Biochemist: The target is an archaeal HepT-like domain-containing protein, possibly just one domain of it: MDELHKRILAEKENVEIALGNLIDAMARNEKTVIELAAIATFLHNIYNGIENILKQILKAKGIDIPESAAWHKELLNISESQGIISQF

The starting design is a 77-residue minibinder: NPGEPLTDEQVEEFARQERKTLKSMAGIADDDEGPFPDAAELVLQLSDFALLGRKAEALATIEKIRAAADRIERKGN

Here is the predicted structure of the unmutated complex.
């Protein structure tokens, strides 16, 4: 397994951890600031993990993402145009 | 008291603010109404379902994200 594949698997595991934590937080069945803050934290981790996977894949394909303030949006748009995330 | 249950309106306001936060993380302007890239759309939907107590829909969205992550990993060679 090459270094790229190892990095993608590591980020996928991070997404799985965050998804599991979100499930646990939702199972508490309470609507307190503590519960909602936990849910939000795990949502942020899920999104960041997905973004990191896409970043690794585009890097492996030799596709540059501009180092600009808009790089998050460019990453998502390029990933979709390349057919990577159209299978979500 | 952070341990006290929030009202429905307070939960809805929290969900509105979280949606704005997630859009900001994805580089999506606050007034942008879409369509969004699929990755952002799924997480925005998950946020609303999870925060508003729509557990079955949240779990279904989680499974979509898992399946997509698996497909992306396999196609990333």
């Amino acid at each position: 397994m090459d270094e790229l594949h190892k990095r993608i698997l590591a980020e996928k595991e991070n997404v799985e951890i965050a998804l599991g934590n979100l499930i646990d937080a939702m199972a508490r069945n309470e609507k307190t600031v503590i519960e909602l803050a936990a849910i939000a934290t795990f949502l942020h981790n899920i999104y960041n993990g997905i973004e990191n996977i896409l970043k690794q894949i585009l890097k492996a394909k030799g596709i540059d993402i501009p180092e600009s303030a808009a790089w998050h949006k460019e990453l998502l748009n390029i990933s979709e145009s390349q057919g990577i995330i159209s299978q979500f | 008291n952070p341990g006290e249950p929030l009202t429905d309106e307070q939960v809805e306001e929290f969900a509105r603010q979280e949606r704005k936060t997630l859009k900001s993380m994805a580089g999506i302007a606050d007034d942008d109404e879409g369509p969004f890239p699929d990755a952002a759309e799924l997480v925005l939907q998950l946020s609303d379902f999870a925060l508003l107590g729509r557990k079955a829909e949240a779990l279904a969205t989680i499974e979509k994200i898992r399946a997509a992550a698996d497909r992306i990993e396999r196609k990333g060679n």

Where does it sit?

Structural biologist: Its three helices cover a largely helical, hydrophobic site on the target, including L19, L36, L43 and Y47, plus charged K12 and E16 and the loops around K31 and F88. Structures and outcomes alike are computed predictions, with nothing measured in a lab. I'll refer to binder residues by position and target residues by letter and number.

Biochemist: What about A to W at position 26, L to I at 59 and D to N at 70?

Structural biologist: The originals touch Y47, I23 and K12, respectively. Predicted binding is about the same. Tryptophan adds L76 and a backbone hydrogen bond with K73, while asparagine trades the K12 salt bridge for a hydrogen bond. Gain and loss may cancel.

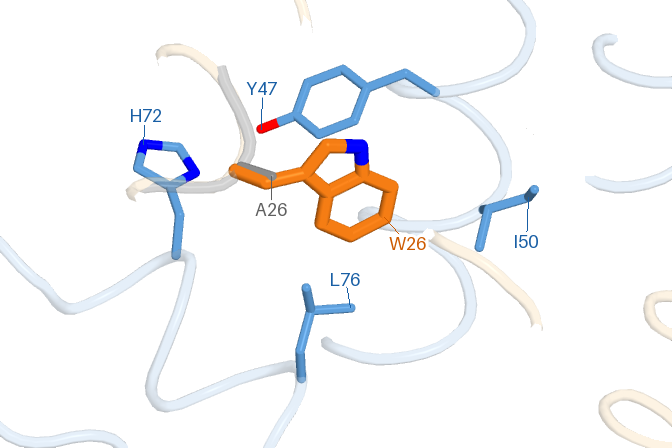
A to W at position 26 near Y47 and L76, with the old side chain gray, the new orange and target residues blue. Each close-up shows one of several predicted models, with close polar atoms joined by dashes; the text follows the consensus of the predictions, so the two can differ.

Biochemist: And E to D at position 4, I to F at 65, R to M at 66 and I to A at 72?

Structural biologist: Positions 4 and 65 only graze the target, 66 pairs with E16, and 72 meets I57, I84 and F88. Predicted binding is weaker. Phenylalanine gains hydrophobic contacts, but methionine loses the salt bridge and alanine keeps only I84, probably leaving a gap.

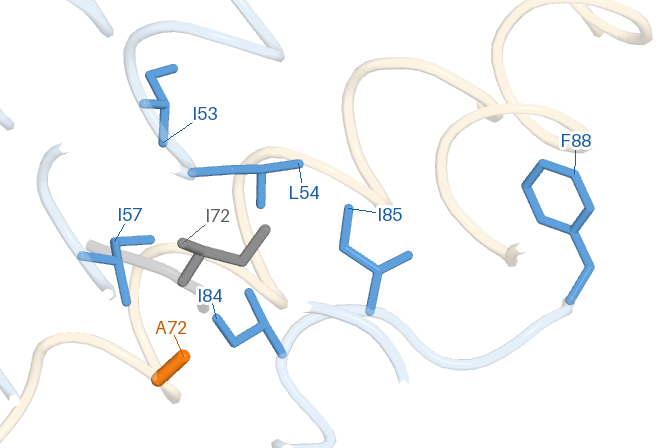
I to A at position 72, with I57, I84 and F88.

Biochemist: E to R at position 4, P to L at 5, S to G at 47 and I to V at 62?

Structural biologist: Positions 4 and 5 brush K31 and T32, 47 touches L43, and 62 spans L19 and I23. Predicted binding hardly changes. Leucine reaches E30, perhaps compensating as glycine nearly loses L43 and valine loses I23.

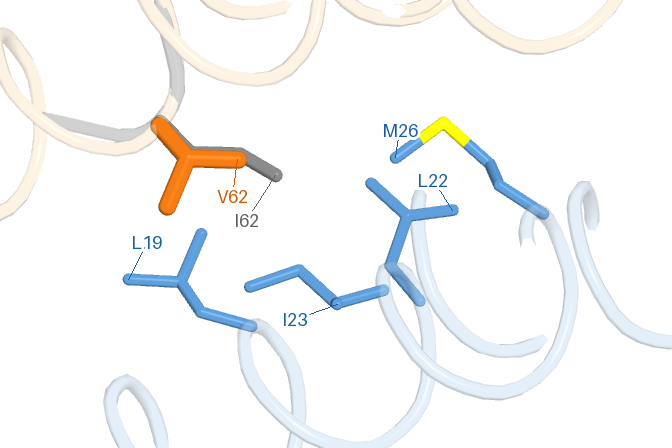
I to V at position 62, beside L19 and I23.

Biochemist: How about L to I at position 6, A to E at 58, R to K at 66 and E to N at 73?

Structural biologist: Position 6 lies along the K31 loop, 58 touches M26, and 66 and 73 form salt bridges with E16 and K12. This mutant's predicted binding is far weaker. Isoleucine keeps the backbone bond to K31, but both bridges go, as do position 73's hydrogen bond to H5 and 58's contact. The losses probably add up.

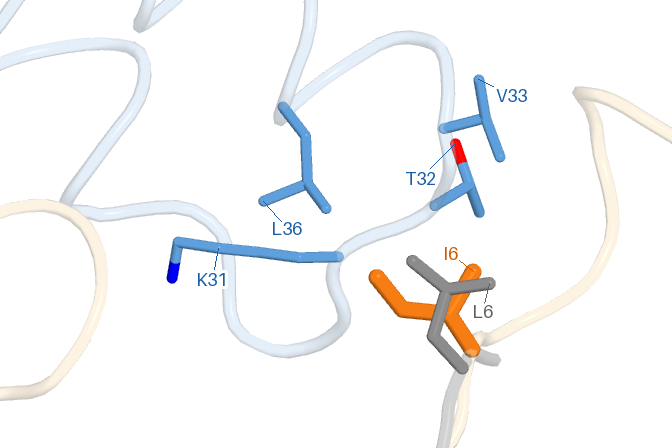
L to I at position 6, with K31, T32, V33 and L36.

Biochemist: E to A at position 4, F to Y at 36 and Q to R at 45?

Structural biologist: Position 4 skims K31 and T32; the others have no stable partner. Predicted binding is stronger, making this the running best. Tyrosine's backbone hydrogen-bonds with F88, arginine rests against F88, and position 38 leaves the like-charged E80 and bonds with S86's backbone. A better fit to that loop may explain it, though no mutation is isolated.

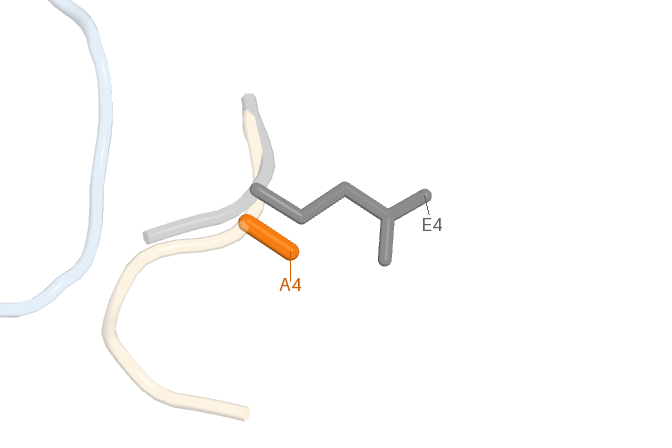
E to A at position 4, with no target residue close enough to draw.

Biochemist: On that background, A to T at position 26, A to G at 40, A to S at 58 and I to T at 65?

Structural biologist: Position 26 touches Y47 and 58 touches M26; the others make marginal contact. Predicted binding becomes far weaker. The threonines add contacts with K73 and L19, but position 38 loses S86. Glycine and the polar replacements may destabilize the binder's helices.

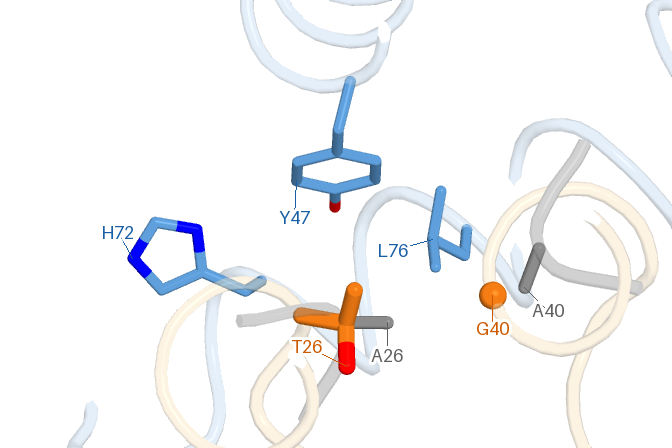
A to T at position 26 and A to G at 40, near Y47, H72 and L76.

Biochemist: P to Y at position 5, F to M at 14, A to D at 58 and G to F at 76?

Structural biologist: Position 14 covers L36 and A40, 58 meets M26, and the others scarcely reach the target. Far weaker binding is predicted. Both new aromatics gain contacts, but methionine loses A40 and aspartate loses M26. As with glutamate earlier, a charge beside hydrophobic M26 may be costly.

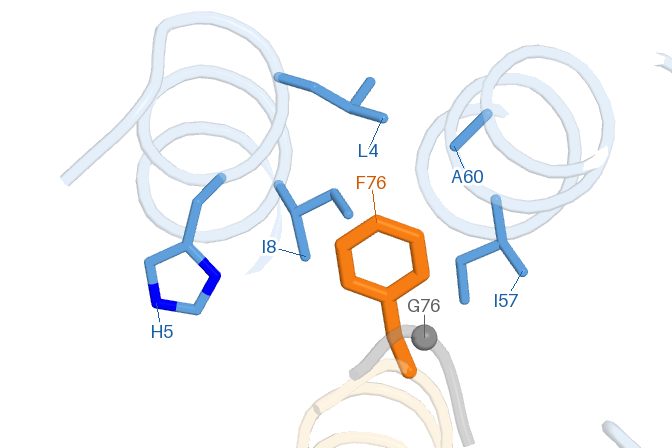
G to F at position 76, with L4, I8 and I57.

Biochemist: What of A to G at position 4, L to F at 59, E to R at 73 and N to S at 77?

Structural biologist: Position 59 touches I23, 73 bonds with H5 and K12, and the others are peripheral. Predicted binding weakens. Phenylalanine adds M26, but arginine loses both bonds and puts positive charge beside K12, suggesting repulsion.

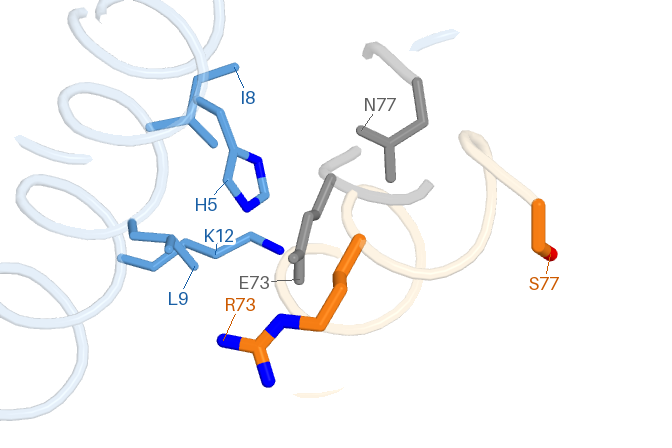
E to R at position 73 and N to S at 77, near H5 and K12.

Biochemist: P to D at position 35, E to D at 41 and N to F at 77?

Structural biologist: Position 35 rests on Q87, 41 rests on F88, and 77 grazes H5. The prediction is weaker binding. Neither aspartate holds a contact and phenylalanine adds little, so the grip on the F88 loop probably loosens.

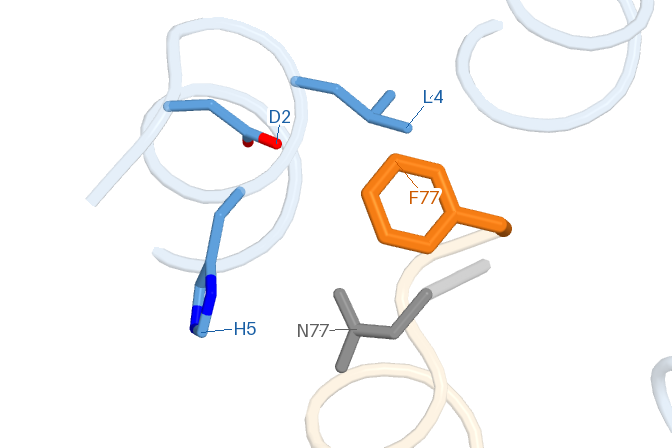
N to F at position 77, with D2, L4 and H5.

Biochemist: A to I at position 26, R to H at 66 and I to V at 72?

Structural biologist: Position 26 meets Y47, 66 pairs with E16, and 72 nestles among I53, L54, I84 and I85. Predicted binding is weaker. Isoleucine adds a backbone bond with K73, and histidine hydrogen-bonds to E16. Valine keeps only I84, as alanine did, suggesting an underfilled pocket.

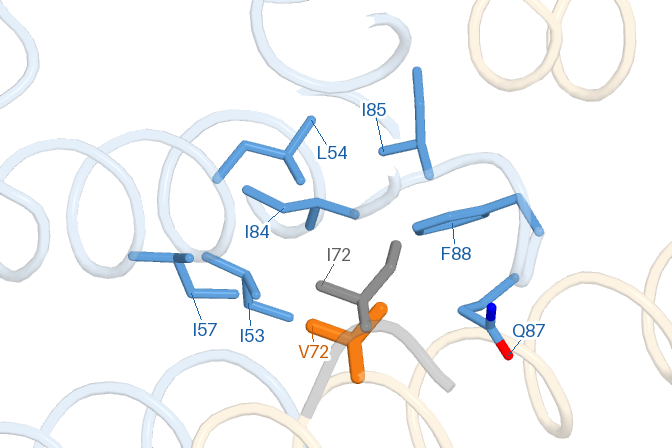
I to V at position 72, among I53, L54, I84 and I85.

Biochemist: And P to R at position 5, T to Y at 21 and R to H at 66?

Structural biologist: Positions 5 and 21 hardly engage, while 66 has its E16 salt bridge. Again, predicted binding is weaker. Tyrosine leans on H44, and histidine touches E16 and L19 without the bridge. That loss may contribute, alongside lost contacts with I85 and S86.

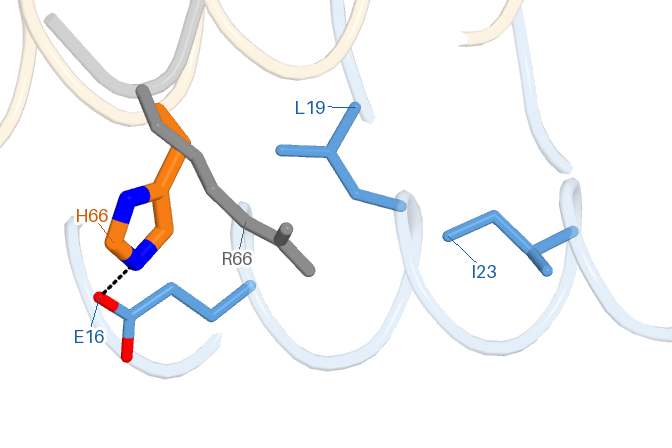
R to H at position 66, beside E16 and L19.

Biochemist: E to A at position 9, A to V at 40, and A to L at both 68 and 69?

Structural biologist: Position 40 brushes Y47 and L76, 69 brushes K12, and the others lack partners. Predicted binding strengthens, and this mutant becomes the running best. Valine now sits against L76 and leucine 69 against V15, while 9 and 68 remain unengaged. The larger hydrophobic groups plausibly fill spare room at the interface.

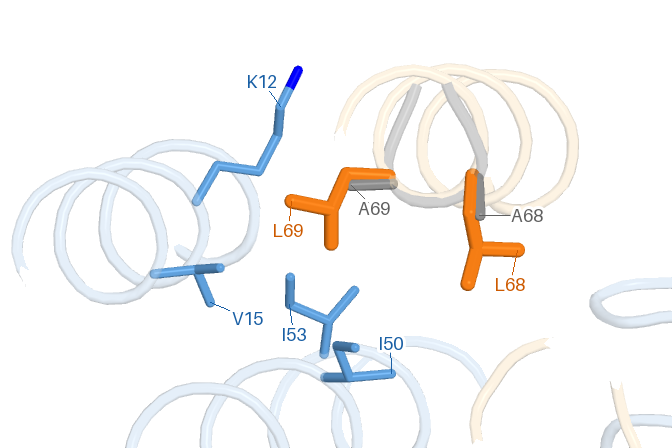
A to L at positions 69 and 68, with K12, V15, I50 and I53.

Biochemist: From there, L to Y at position 6, I to L at 65, R to P at 66 and L to A at 69?

Structural biologist: Position 6 follows the K31 loop, 65 grazes I50, 66 pairs with E16 and 69 touches V15. Predicted binding is far weaker. Leucine 65 gains contacts, but 66 loses E16, 69 loses V15 and the binder shifts. Proline, lacking a backbone amide hydrogen, probably disrupts the binder's third helix.

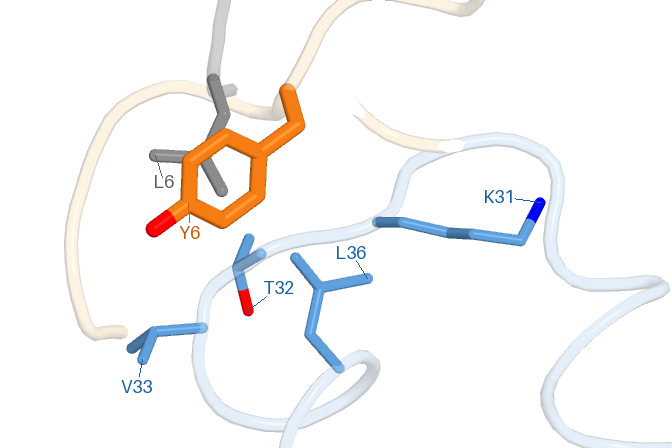
L to Y at position 6, with K31, T32, V33 and L36.

Biochemist: L to F at positions 6 and 51, F to Y at 14 and I to L at 72?

Structural biologist: The first three surround L36, and 72 contacts L54, I84 and I85. Predicted binding stays about level. All three aromatics retain L36, 51 adds A40 and L43, and leucine meets I53, L54, I57 and I84. Preserving hydrophobic bulk seems sufficient.

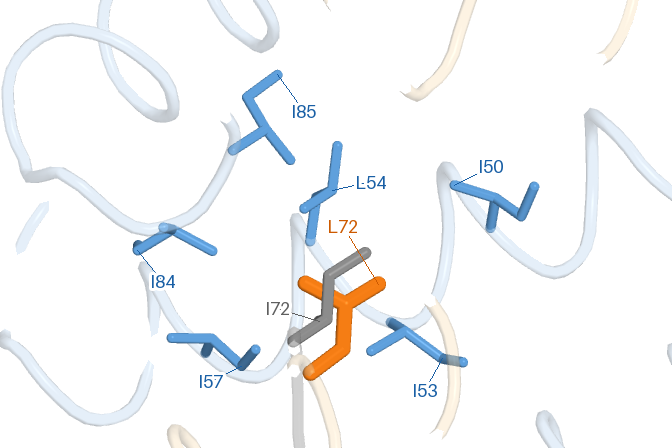
I to L at position 72, among I53, L54, I57 and I84.

Biochemist: F to M at position 14, M to L at 25, P to N at 35 and I to Y at 62?

Structural biologist: Their partners include L36, Y47, Q87 and L19, respectively. There is little change in predicted binding, probably because the replacements keep those partners. Position 66 loses its E16 salt bridge, so that bridge appears dispensable here.

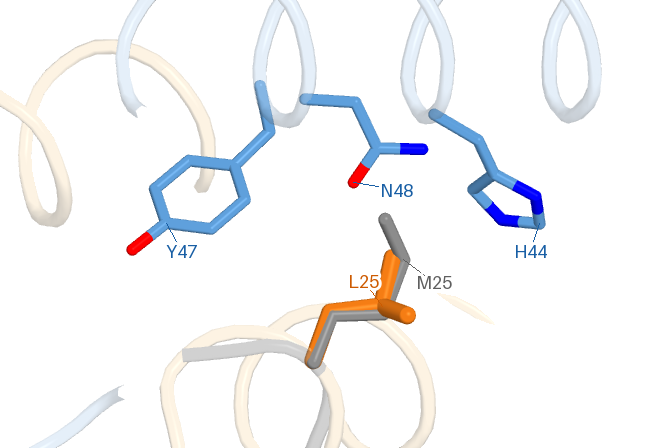
M to L at position 25, beside H44 and Y47.

Biochemist: E to R at position 18, L to M at 69 and K to T at 75?

Structural biologist: Position 18 touches A40 and hydrogen-bonds to H44, 69 meets V15, and 75 meets G83 and I84. Predicted binding holds about steady. Arginine keeps only A40, methionine covers V15 and K12, and threonine keeps I84. The H44 bond may matter little.

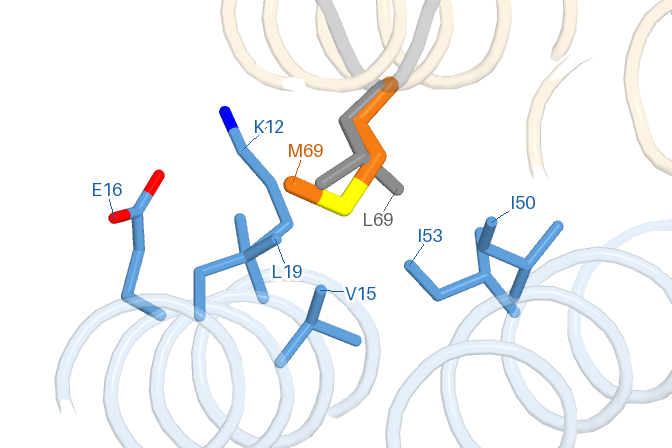
L to M at position 69, near K12 and V15.

Biochemist: E to M at position 18, P to D at 35 and L to A at 46?

Structural biologist: Position 18 contacts A40 and H44, 35 contacts Q87, and 46 spans L22 and L43. Similar binding is predicted. Alanine loses most contact, but methionine reaches L43, perhaps compensating. Aspartate keeps Q87 this time, so it may not explain the earlier setback.

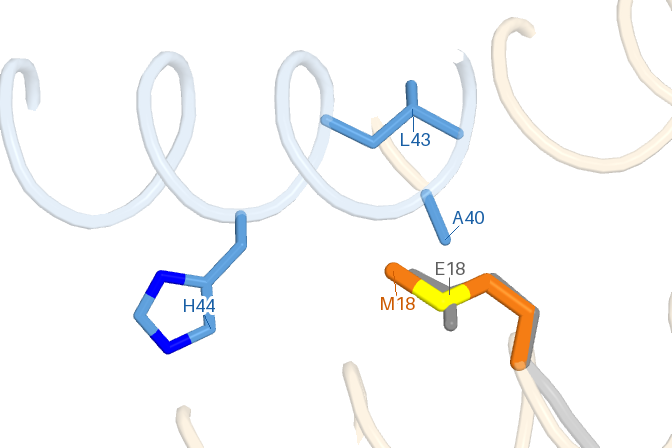
E to M at position 18, with A40, L43 and H44.

Biochemist: Which design is best overall?

Structural biologist: The one carrying alanine at positions 4 and 9, tyrosine at 36, valine at 40, arginine at 45 and leucine at 68 and 69. Its interface is confidently modelled, and predicted binding is far stronger than at the start: NPGAPLTDAQVEEFARQERKTLKSMAGIADDDEGPYPDAVELVLRLSDFALLGRKAEALATIEKIRALLDRIERKGN

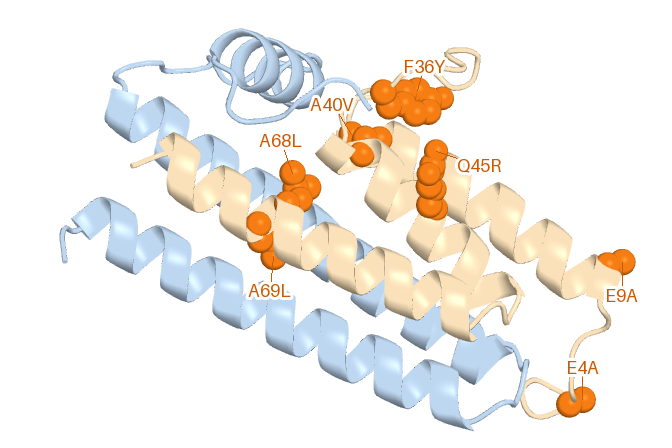
The final complex, target pale blue and binder pale orange, with side chains that differ from the start as orange spheres.

Biochemist: So what does this target want from a binder?

Structural biologist: Since mutations come in groups, individual roles are inferred. The predictions favor broad hydrophobic coverage: bulky groups at positions 6, 14 and 51 around L36, valine at 40 against L76, leucine or methionine at 69 against V15, and isoleucine or leucine at 72 near I84. They also favor backbone bonds from 36 and 38 to the F88 loop, long side chains at 41 and 45 against F88, and glutamate at 73 beside K12. Arginine is safest at 66, although its salt bridge can lapse.

They disfavor acids at 58, positive charge at 73, smaller side chains at 72 and proline within the third helix. Extra contacts alone don't guarantee stronger predicted binding.